The starting design is a nanobody that rests its CDR2 and CDR3 loops against the β-strands of its target, a pYEATS domain-containing protein from Flavobacteriaceae.

Target: MKATRFKINKGFENYNISQSYEYIGDDYWDWAVWIEAKKEDLEKIEFVTYNLHHTFINPVRVIKDRESKFKLETSGWGTFTIYAILTFTNNTIIQLEHELELEYPKKTLKSTKKK

Starting nanobody: QVQLVESGGGLVQAGDSLRLSCAASGRYDSRNLMGWFRQALGKEREFVAVIIVFVGQIYYTDSVKGRFTISRDNAKNTVYLQMNSLKPEDTAVYYCARTTMTTELNLGDVNEYDYWGQGTQVTVSS

Residues are numbered sequentially along each chain, without an antibody scheme. Nothing here is measured at the bench: both structures and outcomes are computer predictions.

CDR3 runs alongside a target strand, with Thr103, Leu105 and Leu107 making backbone hydrogen bonds to target Gln95, Ile93 and Asn91, respectively. The nanobody's Met101, Leu105 and Leu107 gather around target Ile93, joined by Tyr59 of CDR2. Also from CDR2, Ile52, Val55 and Gln57 cover a patch that includes target Phe47, Thr49, Val60 and Ile85. Each step modifies the parent, meaning the best design so far.

Q: What does T102I/L105Q do in CDR3?

A: The modelled interaction gets much weaker, and no reliable pose emerges. In the parent, Thr102 only grazes target Gln95, whereas Leu105 lies against target Ile93. Glutamine could keep the backbone hydrogen bond but would put a polar amide against that hydrophobic side chain. This is a plausible cause, though T102I may contribute.

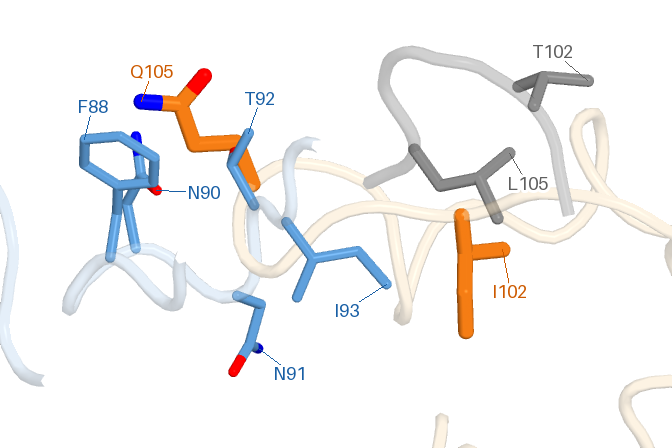
L105Q and T102I overlaid on the parent's pose near target Thr92 and Ile93, with old side chains gray, new ones orange and target residues blue. Dashes in these pictures mark polar contacts in a single prediction; some don't hold up in repeat predictions, and the text doesn't count them.

Q: How does L33V/L105F fare?

A: Predicted affinity is essentially unchanged, so the parent stays. Phe105 keeps both the backbone bond and the packing with target Ile93, suggesting that another hydrophobic side chain can serve here. In CDR1, Val33 loses leucine's faint touch on that residue. Elsewhere, nanobody Ile52 reaches target Ile93 and nanobody Asn106 engages target Asn90 and Asn91, without net benefit.

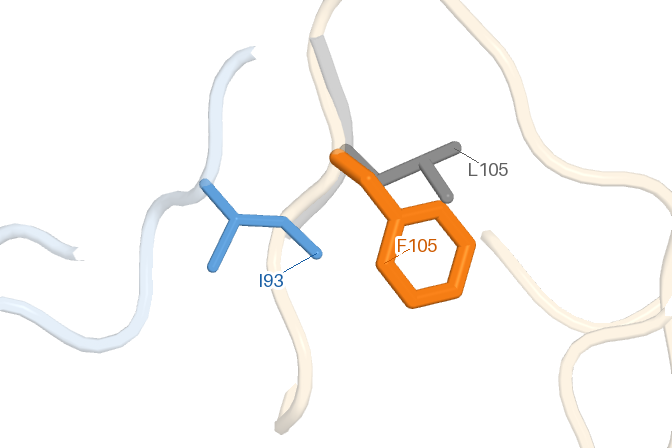
L105F beside target Ile93.

Q: What comes of L33Y/M101F?

A: The variant underperforms badly in silico and cannot be placed with confidence. The parent's Met101 lies on target Ile93 and Gln95, while its Leu33 just brushes the same isoleucine. Two added aromatic rings may crowd this spot, but this step cannot separate their effects.

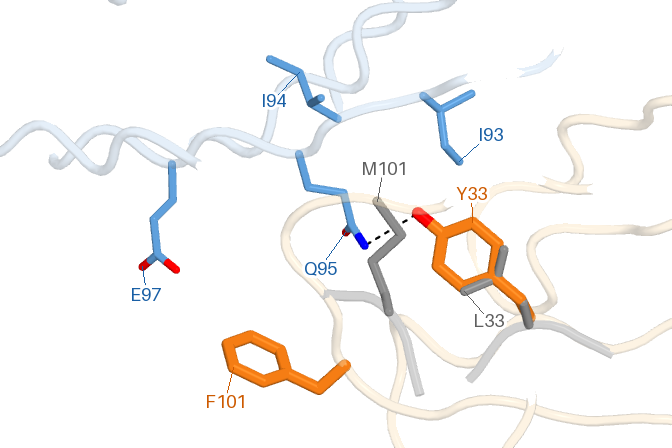
M101F and L33Y with target Ile93, Ile94, Gln95 and Glu97.

Q: What happens with R31D/Y59A?

A: Predicted affinity decreases sharply, leaving the pose uncertain. Arg31 in CDR1 has no lasting target contact to lose. Tyr59, however, hydrogen-bonds to target Thr87 and leans on both it and target Ile93. Alanine has neither ring nor hydroxyl, which makes Y59A the likelier cause.

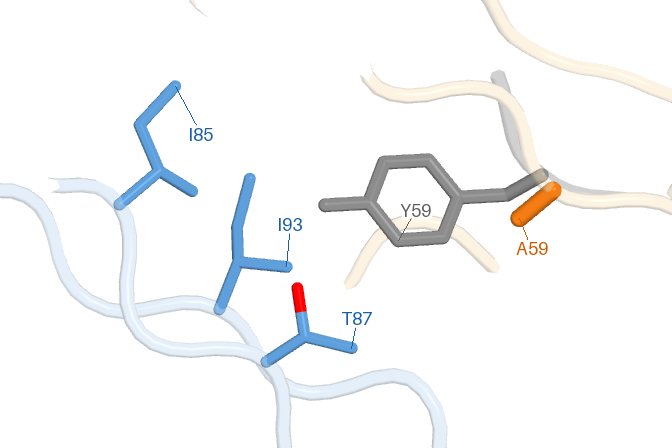
Y59A overlaid on the parent's pose, with target Ile85, Thr87 and Ile93.

Q: What is the effect of V55D in CDR2?

A: It is predicted to destabilize the complex severely, and no dependable pose remains. Val55 nestles among target Asn51, Val60 and Ile85. Aspartate would bring a charge into this largely hydrophobic patch, probably giving up water with little compensation.

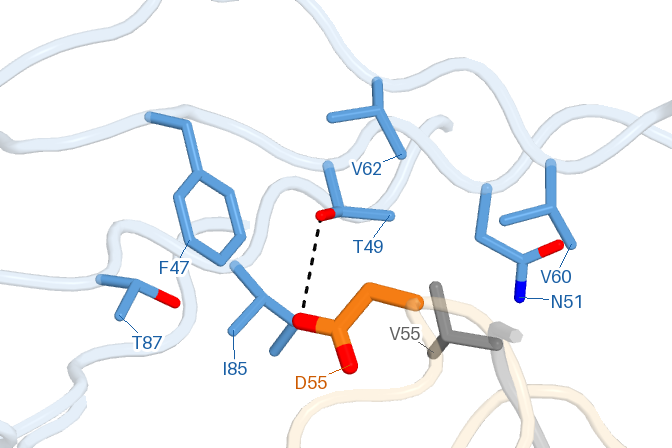
V55D amid target residues including Asn51, Val60 and Ile85.

Q: And V55S, at the same position?

A: This variant is predicted to bind more weakly, though the loss is smaller than with aspartate. Ser55 only skims target Asn51, Val60 and Ile85, and a new contact between nanobody Phe54 and target Tyr83 does not make up the difference. Together, the two substitutions suggest that losing nonpolar bulk here is costly and adding negative charge costlier still.

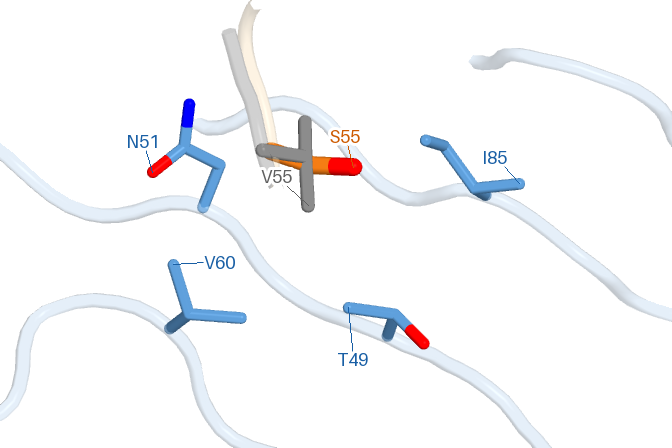
V55S with target Thr49, Asn51, Val60 and Ile85.

Q: How does Q57K/Y59Q compare with the parent?

A: It underperforms by a wide margin in silico, with no trustworthy placement. In the parent, Gln57 rests on target Phe47 and hydrogen-bonds to target Thr49. Lysine replaces its amide with a charge, while glutamine at 59 removes the ring covering target Thr87 and Ile93. Either change could undo the CDR2 fit.

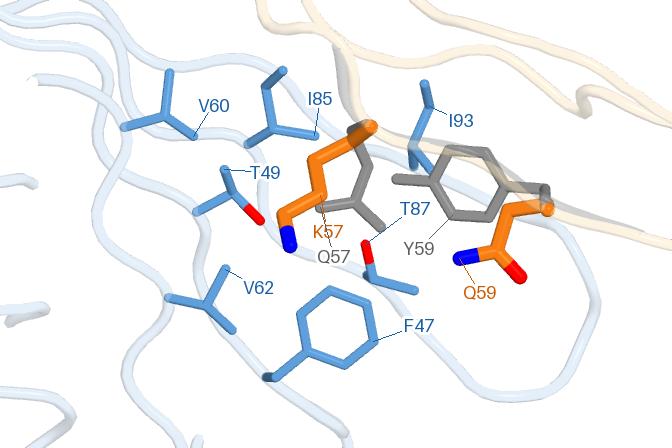
Q57K and Y59Q overlaid on the parent's pose, near target Phe47, Thr49, Thr87 and Ile93.

Q: What does R31L/E104V do?

A: The modelled interaction holds about steady, and neither substitution is kept. Leu31 gains contact with target Gln95. In CDR3, Val104 retains glutamate's contact with target Ile94 and trades target Thr92 for Ile8. A nonpolar residue seems acceptable among these isoleucines, but new contacts need not bring a net gain.

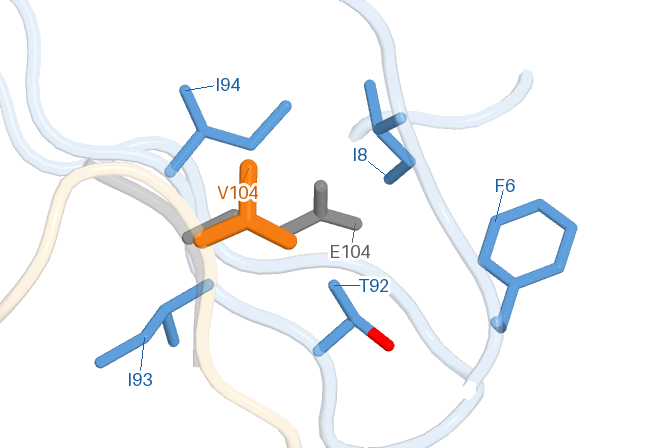
E104V with the parent overlaid on the new pose, near target Ile8, Thr92 and Ile94.

Q: What about R31L/T102Q?

A: The variant performs on a par with the parent in silico and is set aside. Leu31 makes no persistent contact this time, and Gln102 grazes target Gln95 much as threonine does. Both side chains appear peripheral.

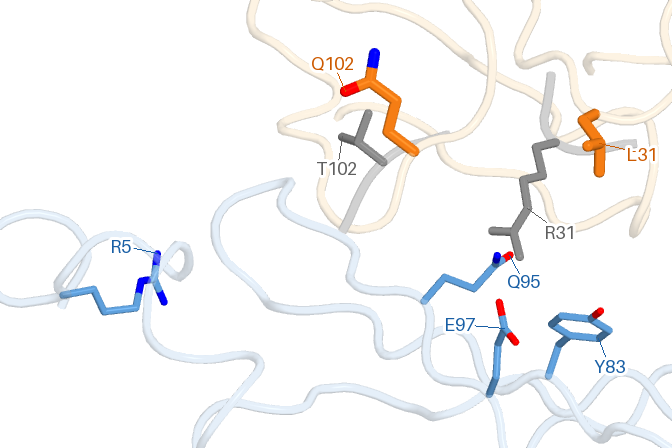
R31L and T102Q with target Arg5, Tyr83, Gln95 and Glu97.

Q: What follows from L33Y/Y59V?

A: The nanobody is predicted to bind far more weakly, and its position becomes uncertain. Valine is hydrophobic but lacks Tyr59's reach and the hydroxyl that can bond to target Thr87. Tyr33 also adds bulk where leucine lightly meets target Ile93, so either substitution may be responsible.

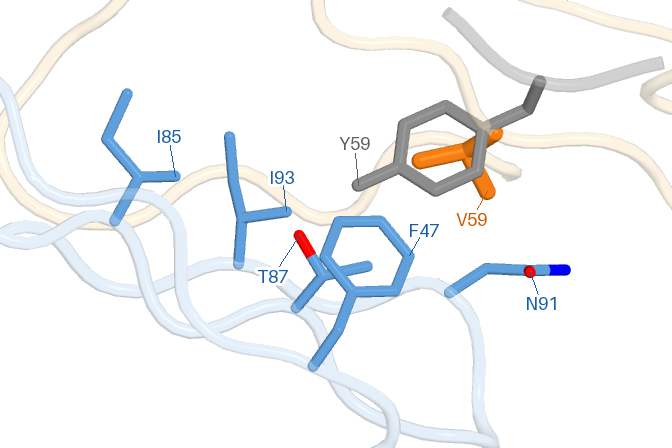
Y59V near target Phe47, Thr87 and Ile93.

Q: What does R31Y do on its own?

A: Predicted affinity stays about level, and the parent is retained. Tyr31 settles against target Gln95, where arginine has no stable contact. As with leucine, reaching this polar residue from CDR1 seems to add little.

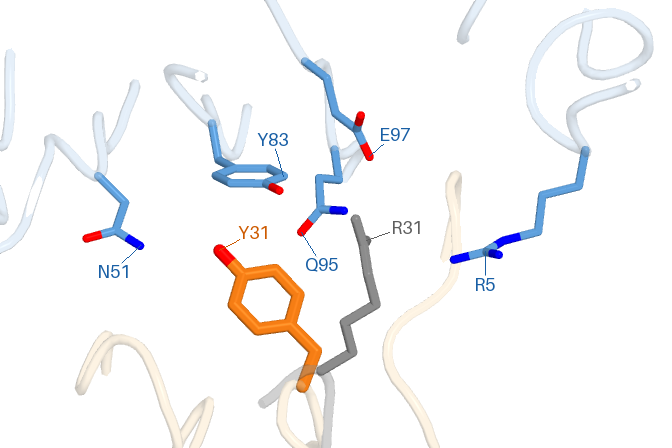
R31Y near target Arg5, Tyr83 and Gln95.

Q: How does F54N/L107N turn out?

A: The pair is predicted to destabilize the complex greatly, yielding no credible pose. Phe54 in CDR2 hardly meets target Asn51, but Leu107 in CDR3 covers target Ile93 and pairs its backbone with target Asn91. The likelier problem is polar Asn107 eroding the hydrophobic cluster, although that substitution is not tested alone.

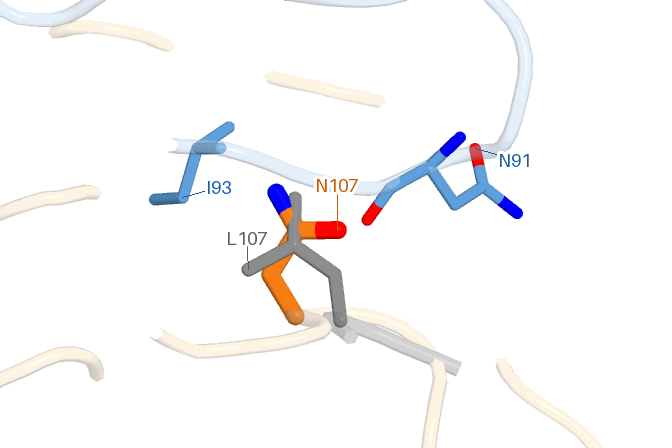
L107N overlaid on the parent's pose, with target Asn91 and Ile93.

Q: What does M101F do on its own?

A: Predicted affinity increases, and this variant becomes the parent. Phe101 keeps methionine's contacts with target Ile93 and Gln95 and extends to target Ile85 and Ile94. The broad, rigid ring probably covers this hydrophobic surface more fully. Nearby, the backbone of nanobody Thr102 gains a hydrogen bond to target Gln95, while nanobody Asn106 bonds to the backbone of target Asn90 and touches target Asn91. The earlier loss with L33Y/M101F therefore points to Tyr33, alone or in combination.

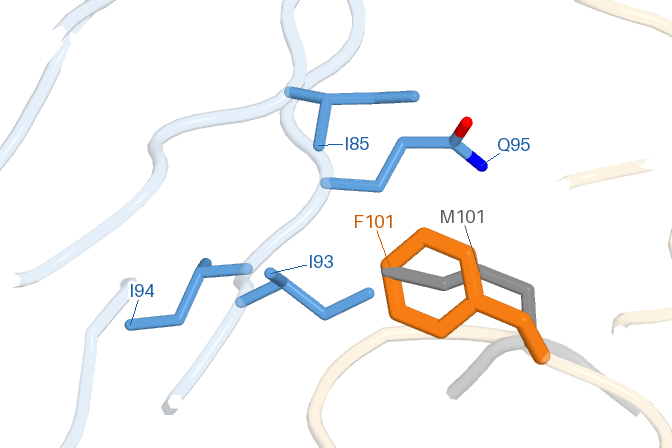
M101F with target Ile85, Ile93, Ile94 and Gln95.

Q: What happens with V55I/E104I?

A: The modelled interaction gets stronger, and both substitutions are carried forward. Ile104 meets target Thr92 as well as Ile94, the only one this parent's glutamate lies against. Ile55 keeps target Asn51 but loses target Ile85, and nanobody Ile52 and Asn106 lose their packing on target Ile85 and Asn91, respectively. Replacing a charge beside target Ile94 may help, yet valine at 104 brought no gain alongside R31L. These mixed contacts do not settle the cause.

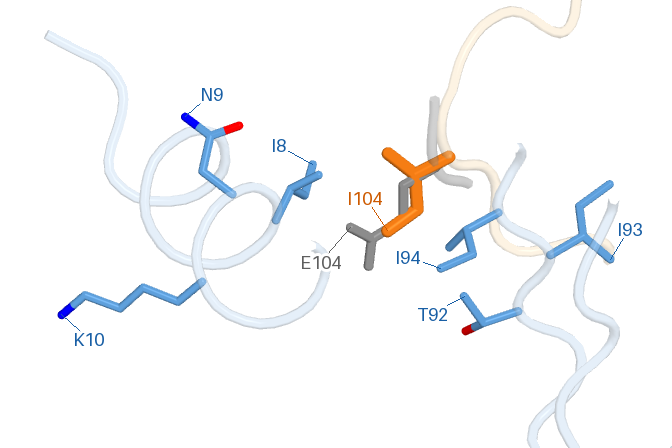
E104I near target Ile8, Thr92 and Ile94.

Q: What is the effect of F54G/N111S?

A: The variant outperforms the parent in silico and replaces it. Neither position 54 in CDR2 nor 111 in CDR3 holds a lasting target contact before or after, though nanobody Asn106 regains its packing on target Asn91. Glycine might let CDR2 turn more easily, but the contacts offer no clear explanation.

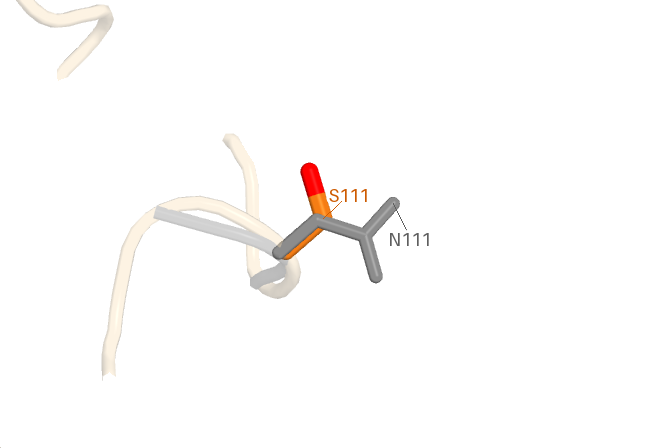
N111S, with no target residue near enough to be drawn.

Q: How does Y59Q/F101H fare?

A: Predicted affinity decreases steeply, and no convincing pose is found. In the parent, Tyr59 contacts target Phe47, Thr87 and Ile93, while Phe101 spans target Ile85 and Ile93 through Gln95. Glutamine and histidine are smaller and more polar, so they probably cover this surface poorly. Their separate shares are unknown.

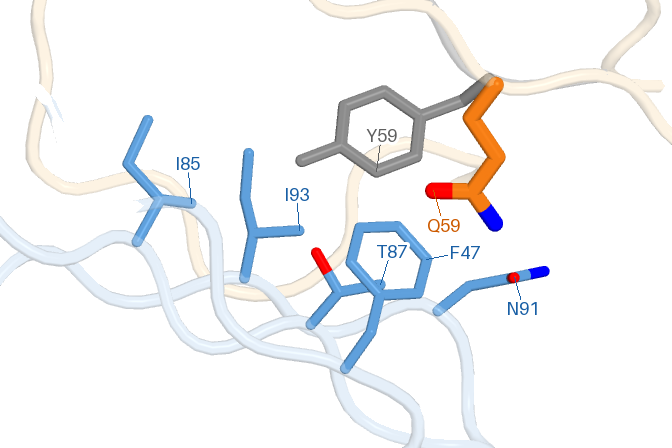
Y59Q overlaid on the parent's pose, near target Phe47, Thr87 and Ile93.

Q: What comes of I58P/I104E?

A: The variant is predicted to bind about as tightly as the parent, which stays. Position 58 in CDR2 has no consistent target contact with either residue. Glu104 keeps isoleucine's contacts with target Phe12 and Ile94 but loses target Thr92, and nanobody Asn106 slips off target Asn91. Unless proline masks a loss, position 104 does not seem to need a hydrophobic residue.

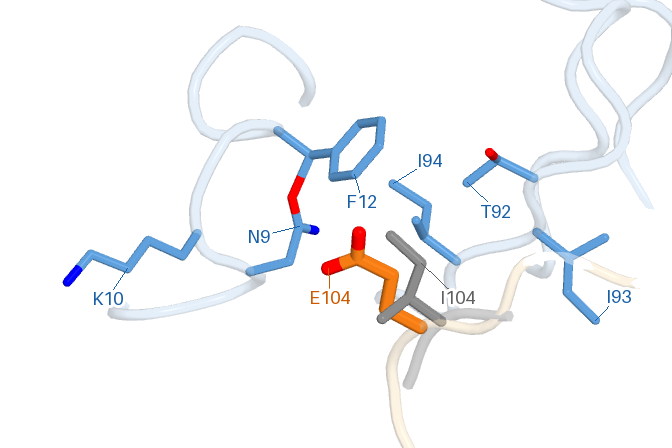
I104E near target Phe12, Thr92 and Ile94.

The best design overall carries F54G/V55I/M101F/E104I/N111S. It far outperforms the starting nanobody in silico, and its interface is predicted with confidence.

Final nanobody: QVQLVESGGGLVQAGDSLRLSCAASGRYDSRNLMGWFRQALGKEREFVAVIIVGIGQIYYTDSVKGRFTISRDNAKNTVYLQMNSLKPEDTAVYYCARTTFTTILNLGDVSEYDYWGQGTQVTVSS

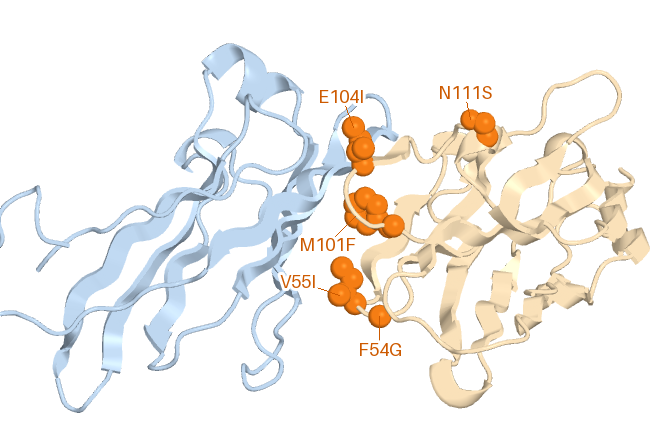
The whole final complex, with the target pale blue, the nanobody pale orange and side chains that differ from the start as orange spheres.

The predictions favor a binder that pairs its CDR3 backbone with target Asn91, Ile93 and Gln95 and surrounds target Ile93 with hydrophobic side chains. On the nanobody, that means phenylalanine at 101, the only gain traced to a single substitution, with leucine or phenylalanine at 105 and leucine at 107. In CDR2, they favor valine or isoleucine at 55, Gln57 against target Phe47 and Thr49, and Tyr59 supplying both a ring and a hydrogen bond to target Thr87.

Nanobody positions 31 and 104 appear tolerant, and Gly54 and Ser111 are favored as a pair for unclear reasons. The predictions argue directly against aspartate or serine at 55. On the less certain evidence of paired substitutions, they also argue against removing the ring at 59, putting lysine at 57 or tyrosine at 33, and placing polar side chains at 101, 105 or 107.